Interviewer: An arginine with two glutamates close by marks this site on the target, a DUF2017 domain-containing protein from an Actinomycetes bacterium.

The target sequence is MSEPFRRVPEGISIDLPDPLRTWLAEQARAAATDAVQMEHPVHRRLLGPIDPSQDHDDPVTELQRQFGVEGSLGVLIETAHESLLSEVQAEEWIRALQLILAATAARLAITDEETLSRLSEENAEIVTTLQAGISLMIDALDA

The starting 71-residue minibinder is MKEYYEELIKELDELKEKLEKKSGDFKDKKKKLFNRMFSPPPIPNDEEDDKLYREILRKLRKYFFEFLRSA

Modelled complex:
């Protein structure tokens, strides 16, 4: 029985294949790189203003959100190959996985059911895997 | 951010209720739920907001797969 994320007394254990862990770290680095480019579609998906009728958030909010995005992605990068996460690190993984999913959706131009249904089998599997990972980590933290 | 997340949870629950009843703006509600799934809310800044954030993500996935995933 495979449980990629499991609650244990010390935190959350991770049981993922090493290639998938490396791939997640690569996706986190790519998302972080693309997010700082204001005209990049990833930037809007990750850091677009909280109120979509505005061009941007106020400067303090922008900085806090940018630091938060960079921090969460950084934790996943730094701990991608750990077998055990603290609860705080697992929270950051949830945030990072959601950011990677949003970045992936931006790169694939997923905007509606039609664009989602037209994904190649490979790209649909990526989206499904990220969604499952988020759900499974949430389940582990809430257990 | 706590108030923002609490309002979003209410929004998601309202979207679910209207989607179940297939109210007159059904297509608009489906589109809004889709957009929330792939353009997620800002990540939180403190521990209490973490639990609200996880609740939002759980509801999003539950409602998305219930109402938007086509076979």
């Amino acid at each position: 029985m495979s449980e990629p994320f499991r609650r244990v007394p010390e935190g959350i254990s991770i049981d993922l294949p090493d290639p998938l862990r490396t791939w997640l770290a690569e996706q986190a680095r790519a998302a972080a790189t693309d997010a700082v480019q204001m005209e990049h579609p990833v930037h809007r998906r990750l850091l677009g203003p909280i109120d979509p009728s505005q061009d941007h958030d106020d400067p303090v909010t922008e900085l806090q959100r940018q630091f938060g995005v960079e921090g969460s992605l950084g934790v996943l990068i730094e701990t991608a190959h750990e077998s055990l996460l603290s609860e705080v690190q697992a929270e950051e993984w949830i945030r990072a996985l959601q950011l990677i999913l949003a970045a992936t959706a931006a790169r694939l131009a997923i905007t509606d059911e039609e664009t989602l249904s037209r994904l190649s089998e490979e790209n649909a599997e990526i989206v499904t895997t990220l969604q499952a990972g988020i759900s499974l980590m949430i389940d582990a933290l809430d257990a | 951010m706590k108030e923002y997340y609490e309002e979003l949870i209410k929004e998601l629950d309202e979207l679910k209720e209207k989607l179940e009843k297939k109210s007159g703006d059904f297509k608009d509600k489906k589109k809004k739920l889709f957009n929330r799934m792939f353009s997620p809310p800002p990540i939180p800044n403190d521990e209490e907001d973490d639990k609200l954030y996880r609740e939002i993500l759980r509801k999003l996935r539950k409602y998305f797969f219930e109402f938007l995933r086509s076979a």

What kind of evidence do we have?

Designer: Every structure and outcome here is computed, and none is measured. Each variant mutates the working design, meaning the best binder so far.

Interviewer: Classify Arg54 to Lys: affinity-enhancing, affinity-reducing or neutral?

Designer: Affinity-reducing, by prediction. From the binder's third helix, arginine forms salt bridges with target Glu91 and Asp142 while lying against Ile94, Ile138 and Leu141. Lysine keeps only Glu91, so positive charge alone seems insufficient.

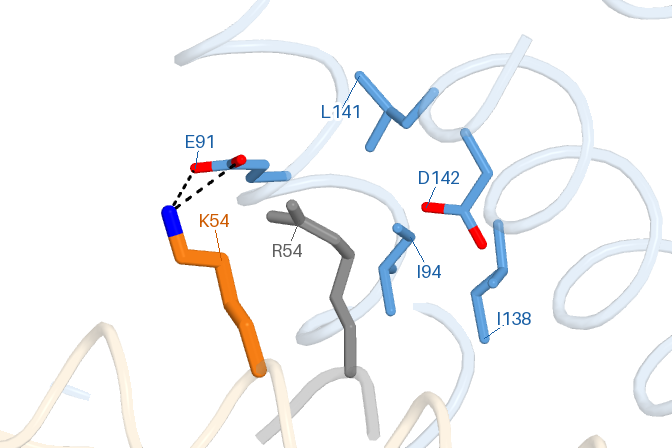
Arg54 to Lys, with the old side chain gray, the new one orange, and target residues, including Glu91 and Asp142, blue. Here and below, any dashes link polar atoms that lie close in one sampled model; some don't hold up in repeat predictions, and the text doesn't count them.

Interviewer: Tell me plainly whether Asp50 to Ala helps or harms binding.

Designer: Neither, really, in the model. This third-helix aspartate pairs with target Arg95 but sits near the like-charged Glu91. Alanine hardly reaches either, so losing an attraction and a repulsion may balance out.

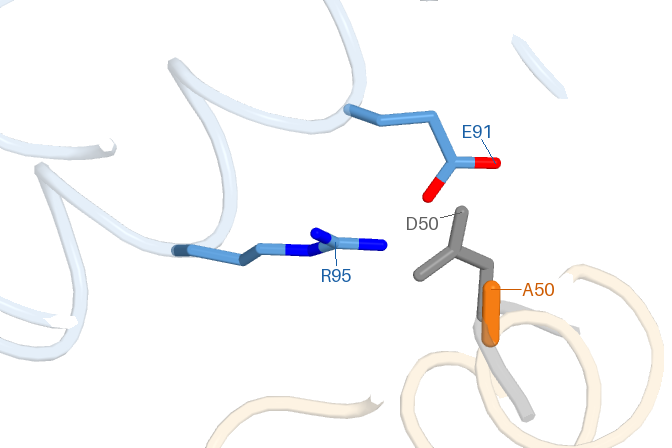
Asp50 to Ala, beside target Glu91 and Arg95.

Interviewer: Does Pro42 to Gly leave binding unchanged?

Designer: No, predicted binding goes down. Proline, in the loop between the binder's second and third helices, rests on target Ile50 and Arg65. Glycine only grazes Arg65, and its flexibility probably loosens the loop.

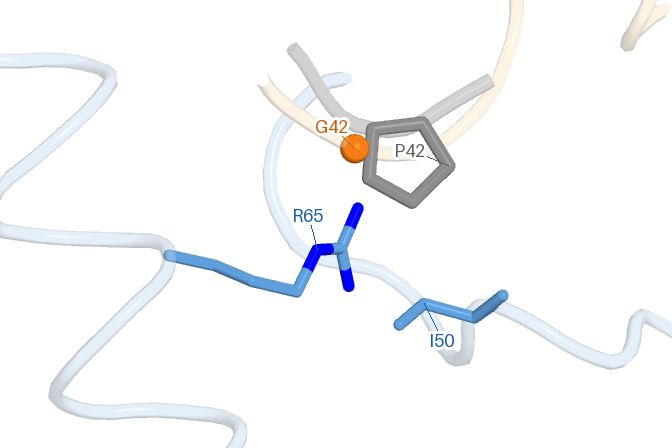
Pro42 to Gly, near target Ile50 and Arg65.

Interviewer: Would Phe38 to Trp disrupt binding?

Designer: No, modelled binding looks undisturbed. This second-helix ring nestles among target Ala105, Ile110, Leu116 and Val127, with its backbone hydrogen-bonded to Arg45. Tryptophan keeps all that and adds Leu101, so the pocket apparently has room for a larger ring without rewarding it.

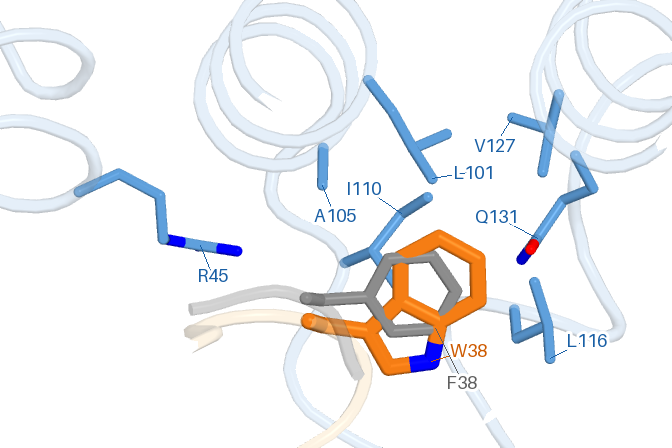
Phe38 to Trp, among target Leu101, Ala105, Ile110, Leu116 and Val127.

Interviewer: Up, down or flat: how does Arg58 to Met affect binding?

Designer: Flat, as computed. This third-helix position trades salt bridges with target Asp139 and Asp142 for packing against Ser135 and Ile138, seemingly an even exchange.

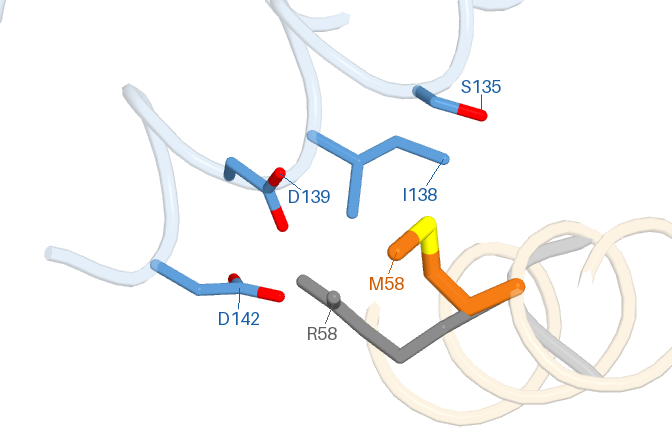
Arg58 to Met, with target Ser135, Ile138, Asp139 and Asp142.

Interviewer: Is binding gained or reduced with Phe38 to Lys?

Designer: Greatly reduced, the prediction says, and the binder cannot be reliably placed on the target. The hydrophobic pocket accepts either aromatic ring, but burying a charge there probably costs too much.

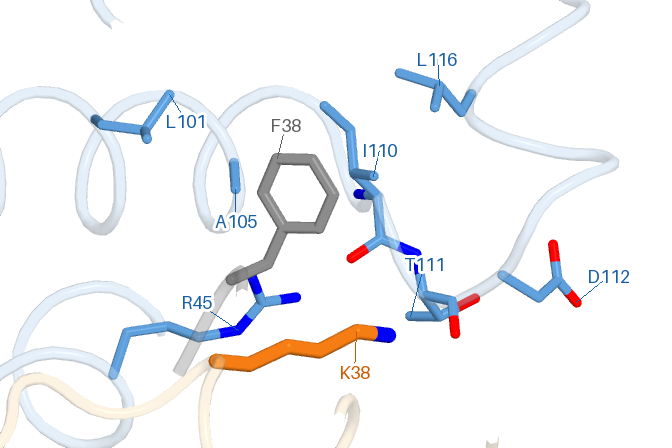
Phe38 to Lys, laid onto the earlier design's pose, with target Ala105, Ile110 and Leu116.

Interviewer: How would you classify Met1 to Ile with Arg61 to Tyr?

Designer: As reducing predicted affinity. The binder's first residue loses its faint touch on target Ile50. In the third helix, tyrosine keeps arginine's hydrogen bond to target Gln98 and contact with Ile134, and also leans on Gln131, which binder Met37 no longer packs against. Neither mutation can be blamed alone.

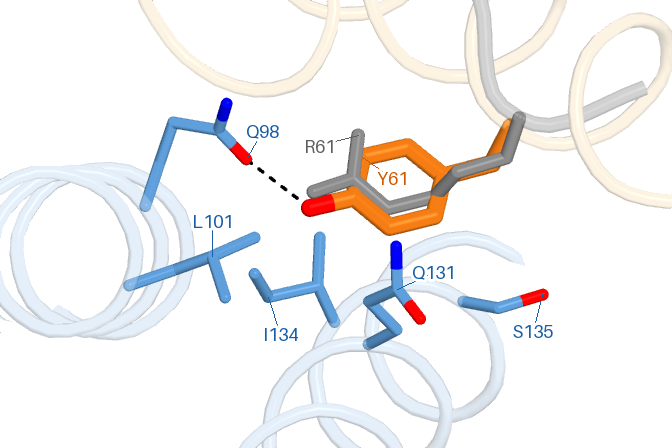
Arg61 to Tyr, near target Gln98, Gln131 and Ile134.

Interviewer: Does Tyr53 to Arg help or harm?

Designer: It harms modelled binding. This third-helix tyrosine only brushes the target. Arginine gains a salt bridge with target Glu91 but crowds the positive Arg95, and binder Phe38 loses its backbone hydrogen bond to target Arg45. Those costs may outweigh the new pairing.

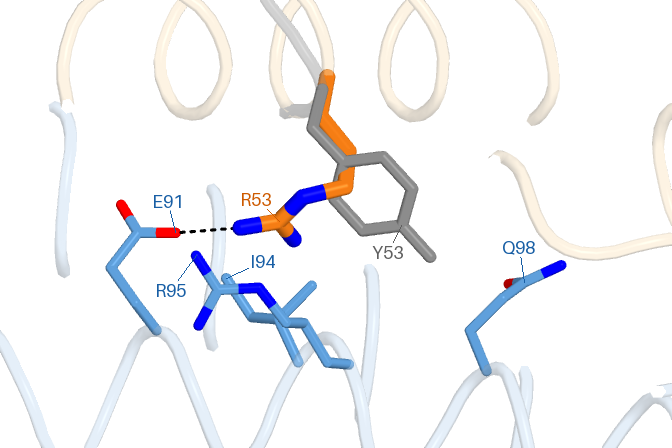
Tyr53 to Arg, beside target Glu91 and Arg95.

Interviewer: Does Ile43 to Glu leave binding unchanged?

Designer: No, computed binding goes up, and this becomes the working design. The loop isoleucine lies against target Gly68, Val69, Arg95 and Leu99. Glutamate stays against Arg95 and hydrogen-bonds to Ser72. That polar fit may more than repay the lost packing and the nearby negative charge of target Glu92.

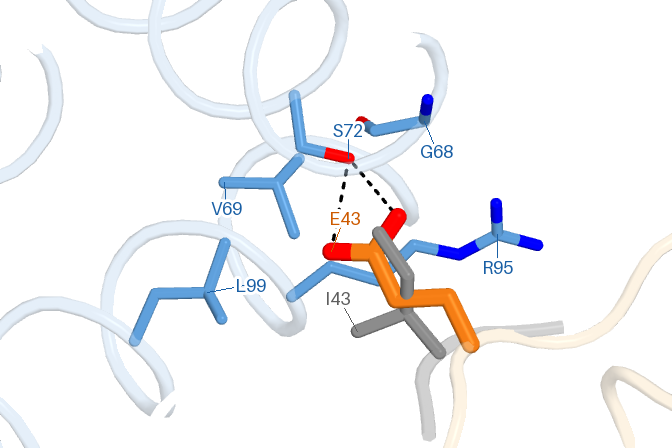
Ile43 to Glu, with target Gly68, Val69, Ser72, Arg95 and Leu99.

Interviewer: Would Ser39 to Asp with Asp50 to Tyr disrupt binding?

Designer: Yes, binding is predicted to weaken. Where the loop serine scarcely meets target Arg45, aspartate forms a salt bridge, but binder Phe38 loses its backbone bond to that arginine. Tyrosine rests on target Arg95 without the former salt bridge. The two effects can't be separated.

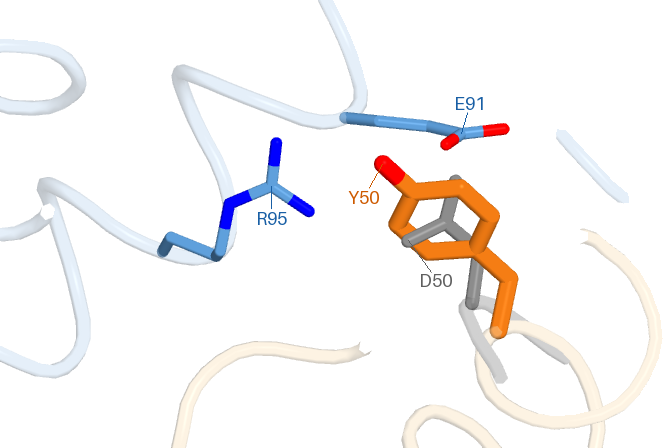
Asp50 to Tyr, beside target Glu91 and Arg95.

Interviewer: Up, down or flat for Arg61 to Pro?

Designer: Sharply down in the prediction, with no trustworthy bound arrangement. Arginine here hydrogen-bonds to target Gln98 and Gln131. Proline cannot replace those bonds and, lacking a backbone amide hydrogen, probably distorts the third helix.

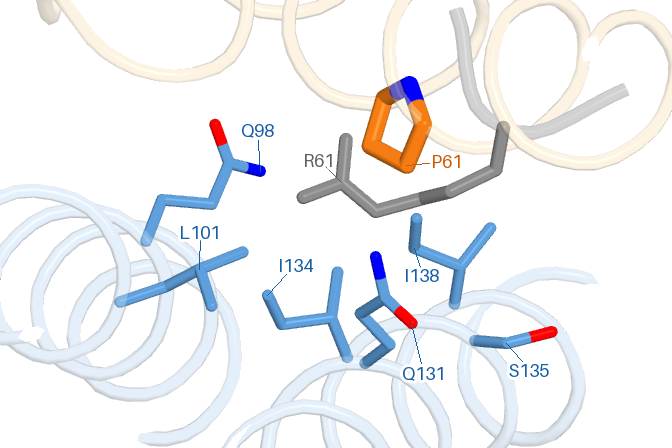
Arg61 to Pro, with target Gln98, Gln131 and Ile134.

Interviewer: Is binding gained or reduced with Arg54 to His plus Leu68 to Tyr?

Designer: Reduced, as modelled. Histidine touches target Ile94 and Ile138 but replaces the salt bridges to Glu91 and Asp142 with a hydrogen bond to Glu91. Late in the third helix, tyrosine meets target Glu113 as leucine does. The contacts change more at position 54, though either mutation could be responsible.

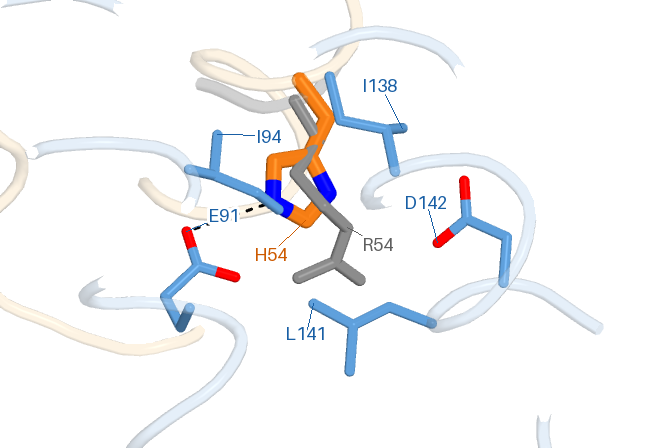
Arg54 to His, among target Glu91, Ile94, Ile138 and Asp142.

Interviewer: Classify Pro42 to Gln with Arg61 to Val.

Designer: Strongly affinity-reducing, by prediction. Glutamine keeps target Ile50 and adds Arg65, but gives up proline's rigidity. Valine loses the hydrogen bonds to target Gln98 and Gln131 and makes little contact. A looser loop would fit the glycine result, but this pair doesn't isolate the cause.

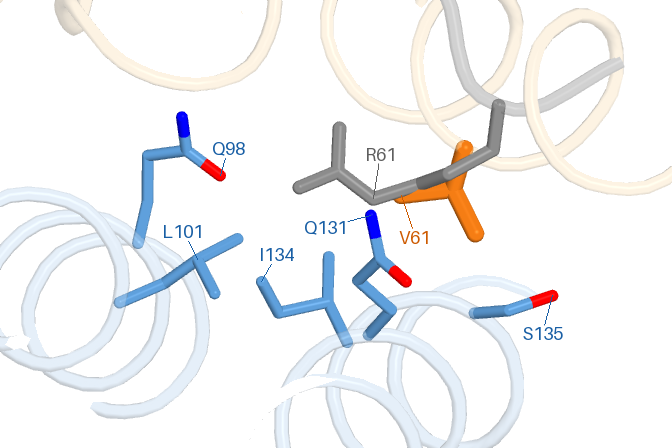
Arg61 to Val, near target Gln98, Gln131 and Ser135.

Interviewer: Plainly, does Phe34 to Ile help or harm?

Designer: It helps predicted binding greatly, and joins Glu43 in the working design. The second-helix phenylalanine spans target Ile110 through Glu113, plus Leu116, while isoleucine keeps just Asp112 and Glu113. Binder Lys31 now reaches target Asp112, and binder Phe38 reaches target Leu116. A smaller side chain may let its neighbours settle, though the contacts don't explain so large a gain.

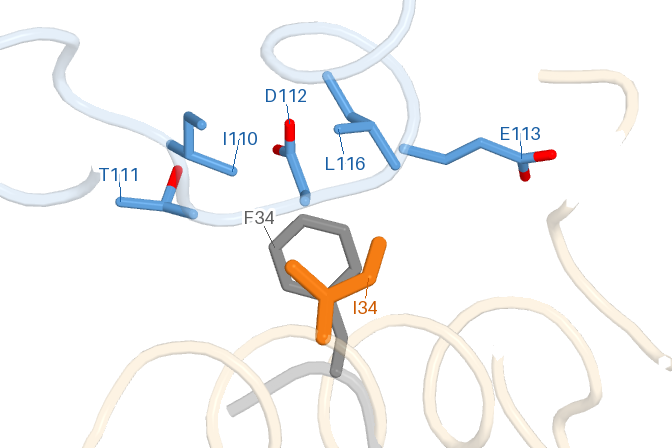
Phe34 to Ile, with target Ile110, Asp112, Glu113 and Leu116.

Interviewer: Does Ser39 to Asn with Phe64 to Tyr leave binding unchanged?

Designer: Yes, essentially unchanged in the model. Asparagine, like serine, only skims target Arg45. The third-helix ring moves from target Leu116 to Val127, Thr128 and Gln131, hydrogen-bonding to Thr128. Neither mutation is kept from this variant.

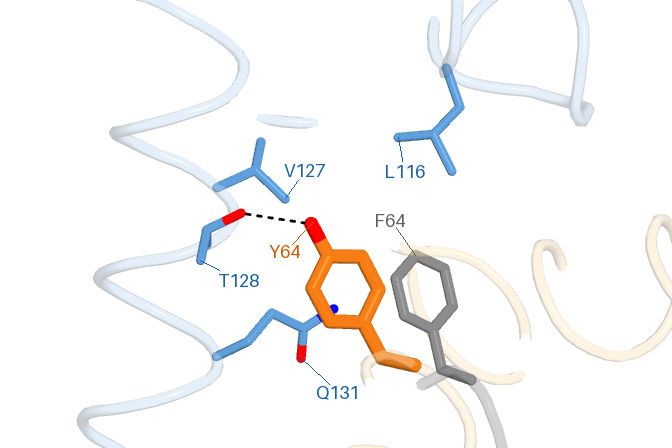
Phe64 to Tyr, near target Leu116, Val127, Thr128 and Gln131.

Interviewer: Would Arg54 to Ile disrupt binding?

Designer: No, computed binding looks undisturbed. The salt bridges with target Glu91 and Asp142 go, but isoleucine sits against Ile94 and Ile138. Nonpolar packing, which lysine lacks here, may compensate. Histidine touches those residues too, but is more polar and comes with another mutation.

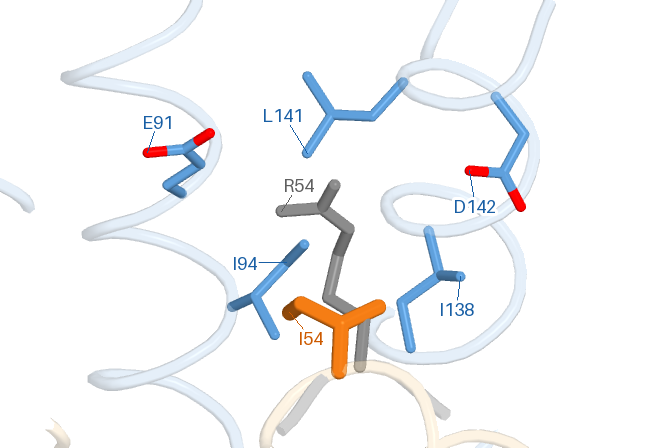
Arg54 to Ile, among target Glu91, Ile94, Ile138 and Asp142.

Interviewer: Up, down or flat for Arg61 to Val with Phe64 to Tyr?

Designer: Up, by prediction, and both enter the working design. Valine gives up target Gln98 and Ile134 for Gln131, while tyrosine keeps Leu116 and adds Gln131. Binder Leu57 and Phe65 pick up target Ile134 and Thr128, respectively, suggesting that the helix seats better. Each mutation fares differently with its earlier partner, so the credit belongs to the pair in this setting.

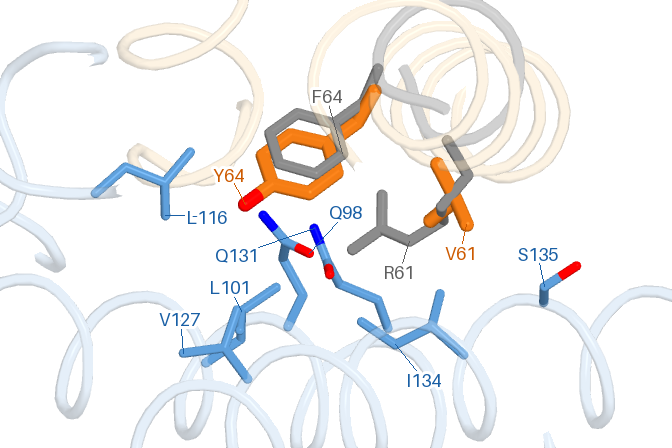
Arg61 to Val and Phe64 to Tyr, with target Gln98, Leu116, Gln131 and Ile134.

Interviewer: Is binding gained or reduced with Pro41 to Ile?

Designer: Reduced, as computed. This loop proline has no lasting target contact. With isoleucine, the binder's backbone at positions 39 and 41 hydrogen-bonds to target Gln98, while binder Met37 loses that bond. Proline may matter by shaping the loop.

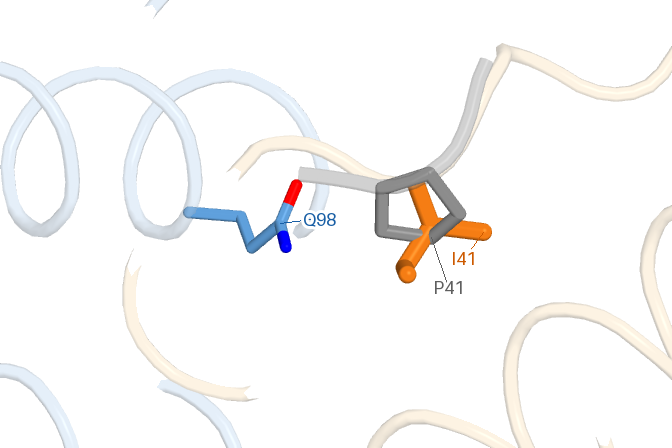
Pro41 to Ile, beside target Gln98.

Interviewer: Which design comes out best overall?

Designer: The one carrying Phe34 to Ile, Ile43 to Glu, Arg61 to Val and Phe64 to Tyr. It is predicted to bind far better than the start, with a confidently modelled interface.

Its sequence is MKEYYEELIKELDELKEKLEKKSGDFKDKKKKLINRMFSPPPEPNDEEDDKLYREILRKLVKYYFEFLRSA

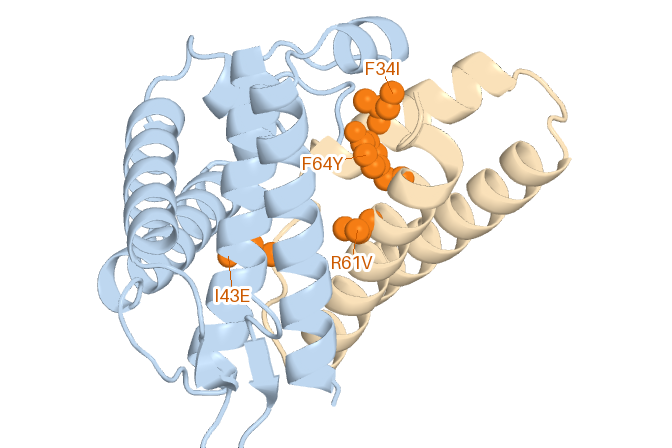
The final complex, with the target pale blue, the binder pale orange and side chains that differ from the start as orange spheres.

Interviewer: So what does this target want from a binder?

Designer: The predictions favor an aromatic ring at binder position 38 for the hydrophobic pocket, with the smaller isoleucine at 34. In the loop, they favor prolines at 41 and 42, and glutamate at 43 to reach target Ser72. On the third helix, they favor valine at 61 together with tyrosine at 64, around target Gln131, and arginine or isoleucine at 54, against target Ile138. Binder positions 50 and 58 can each do without their charge.

They weigh most heavily against lysine in the pocket, proline within the third helix, and glutamine at 42 paired with valine at 61. They also discourage lysine at 54, and arginine at 53, where it crowds the target's own Arg95.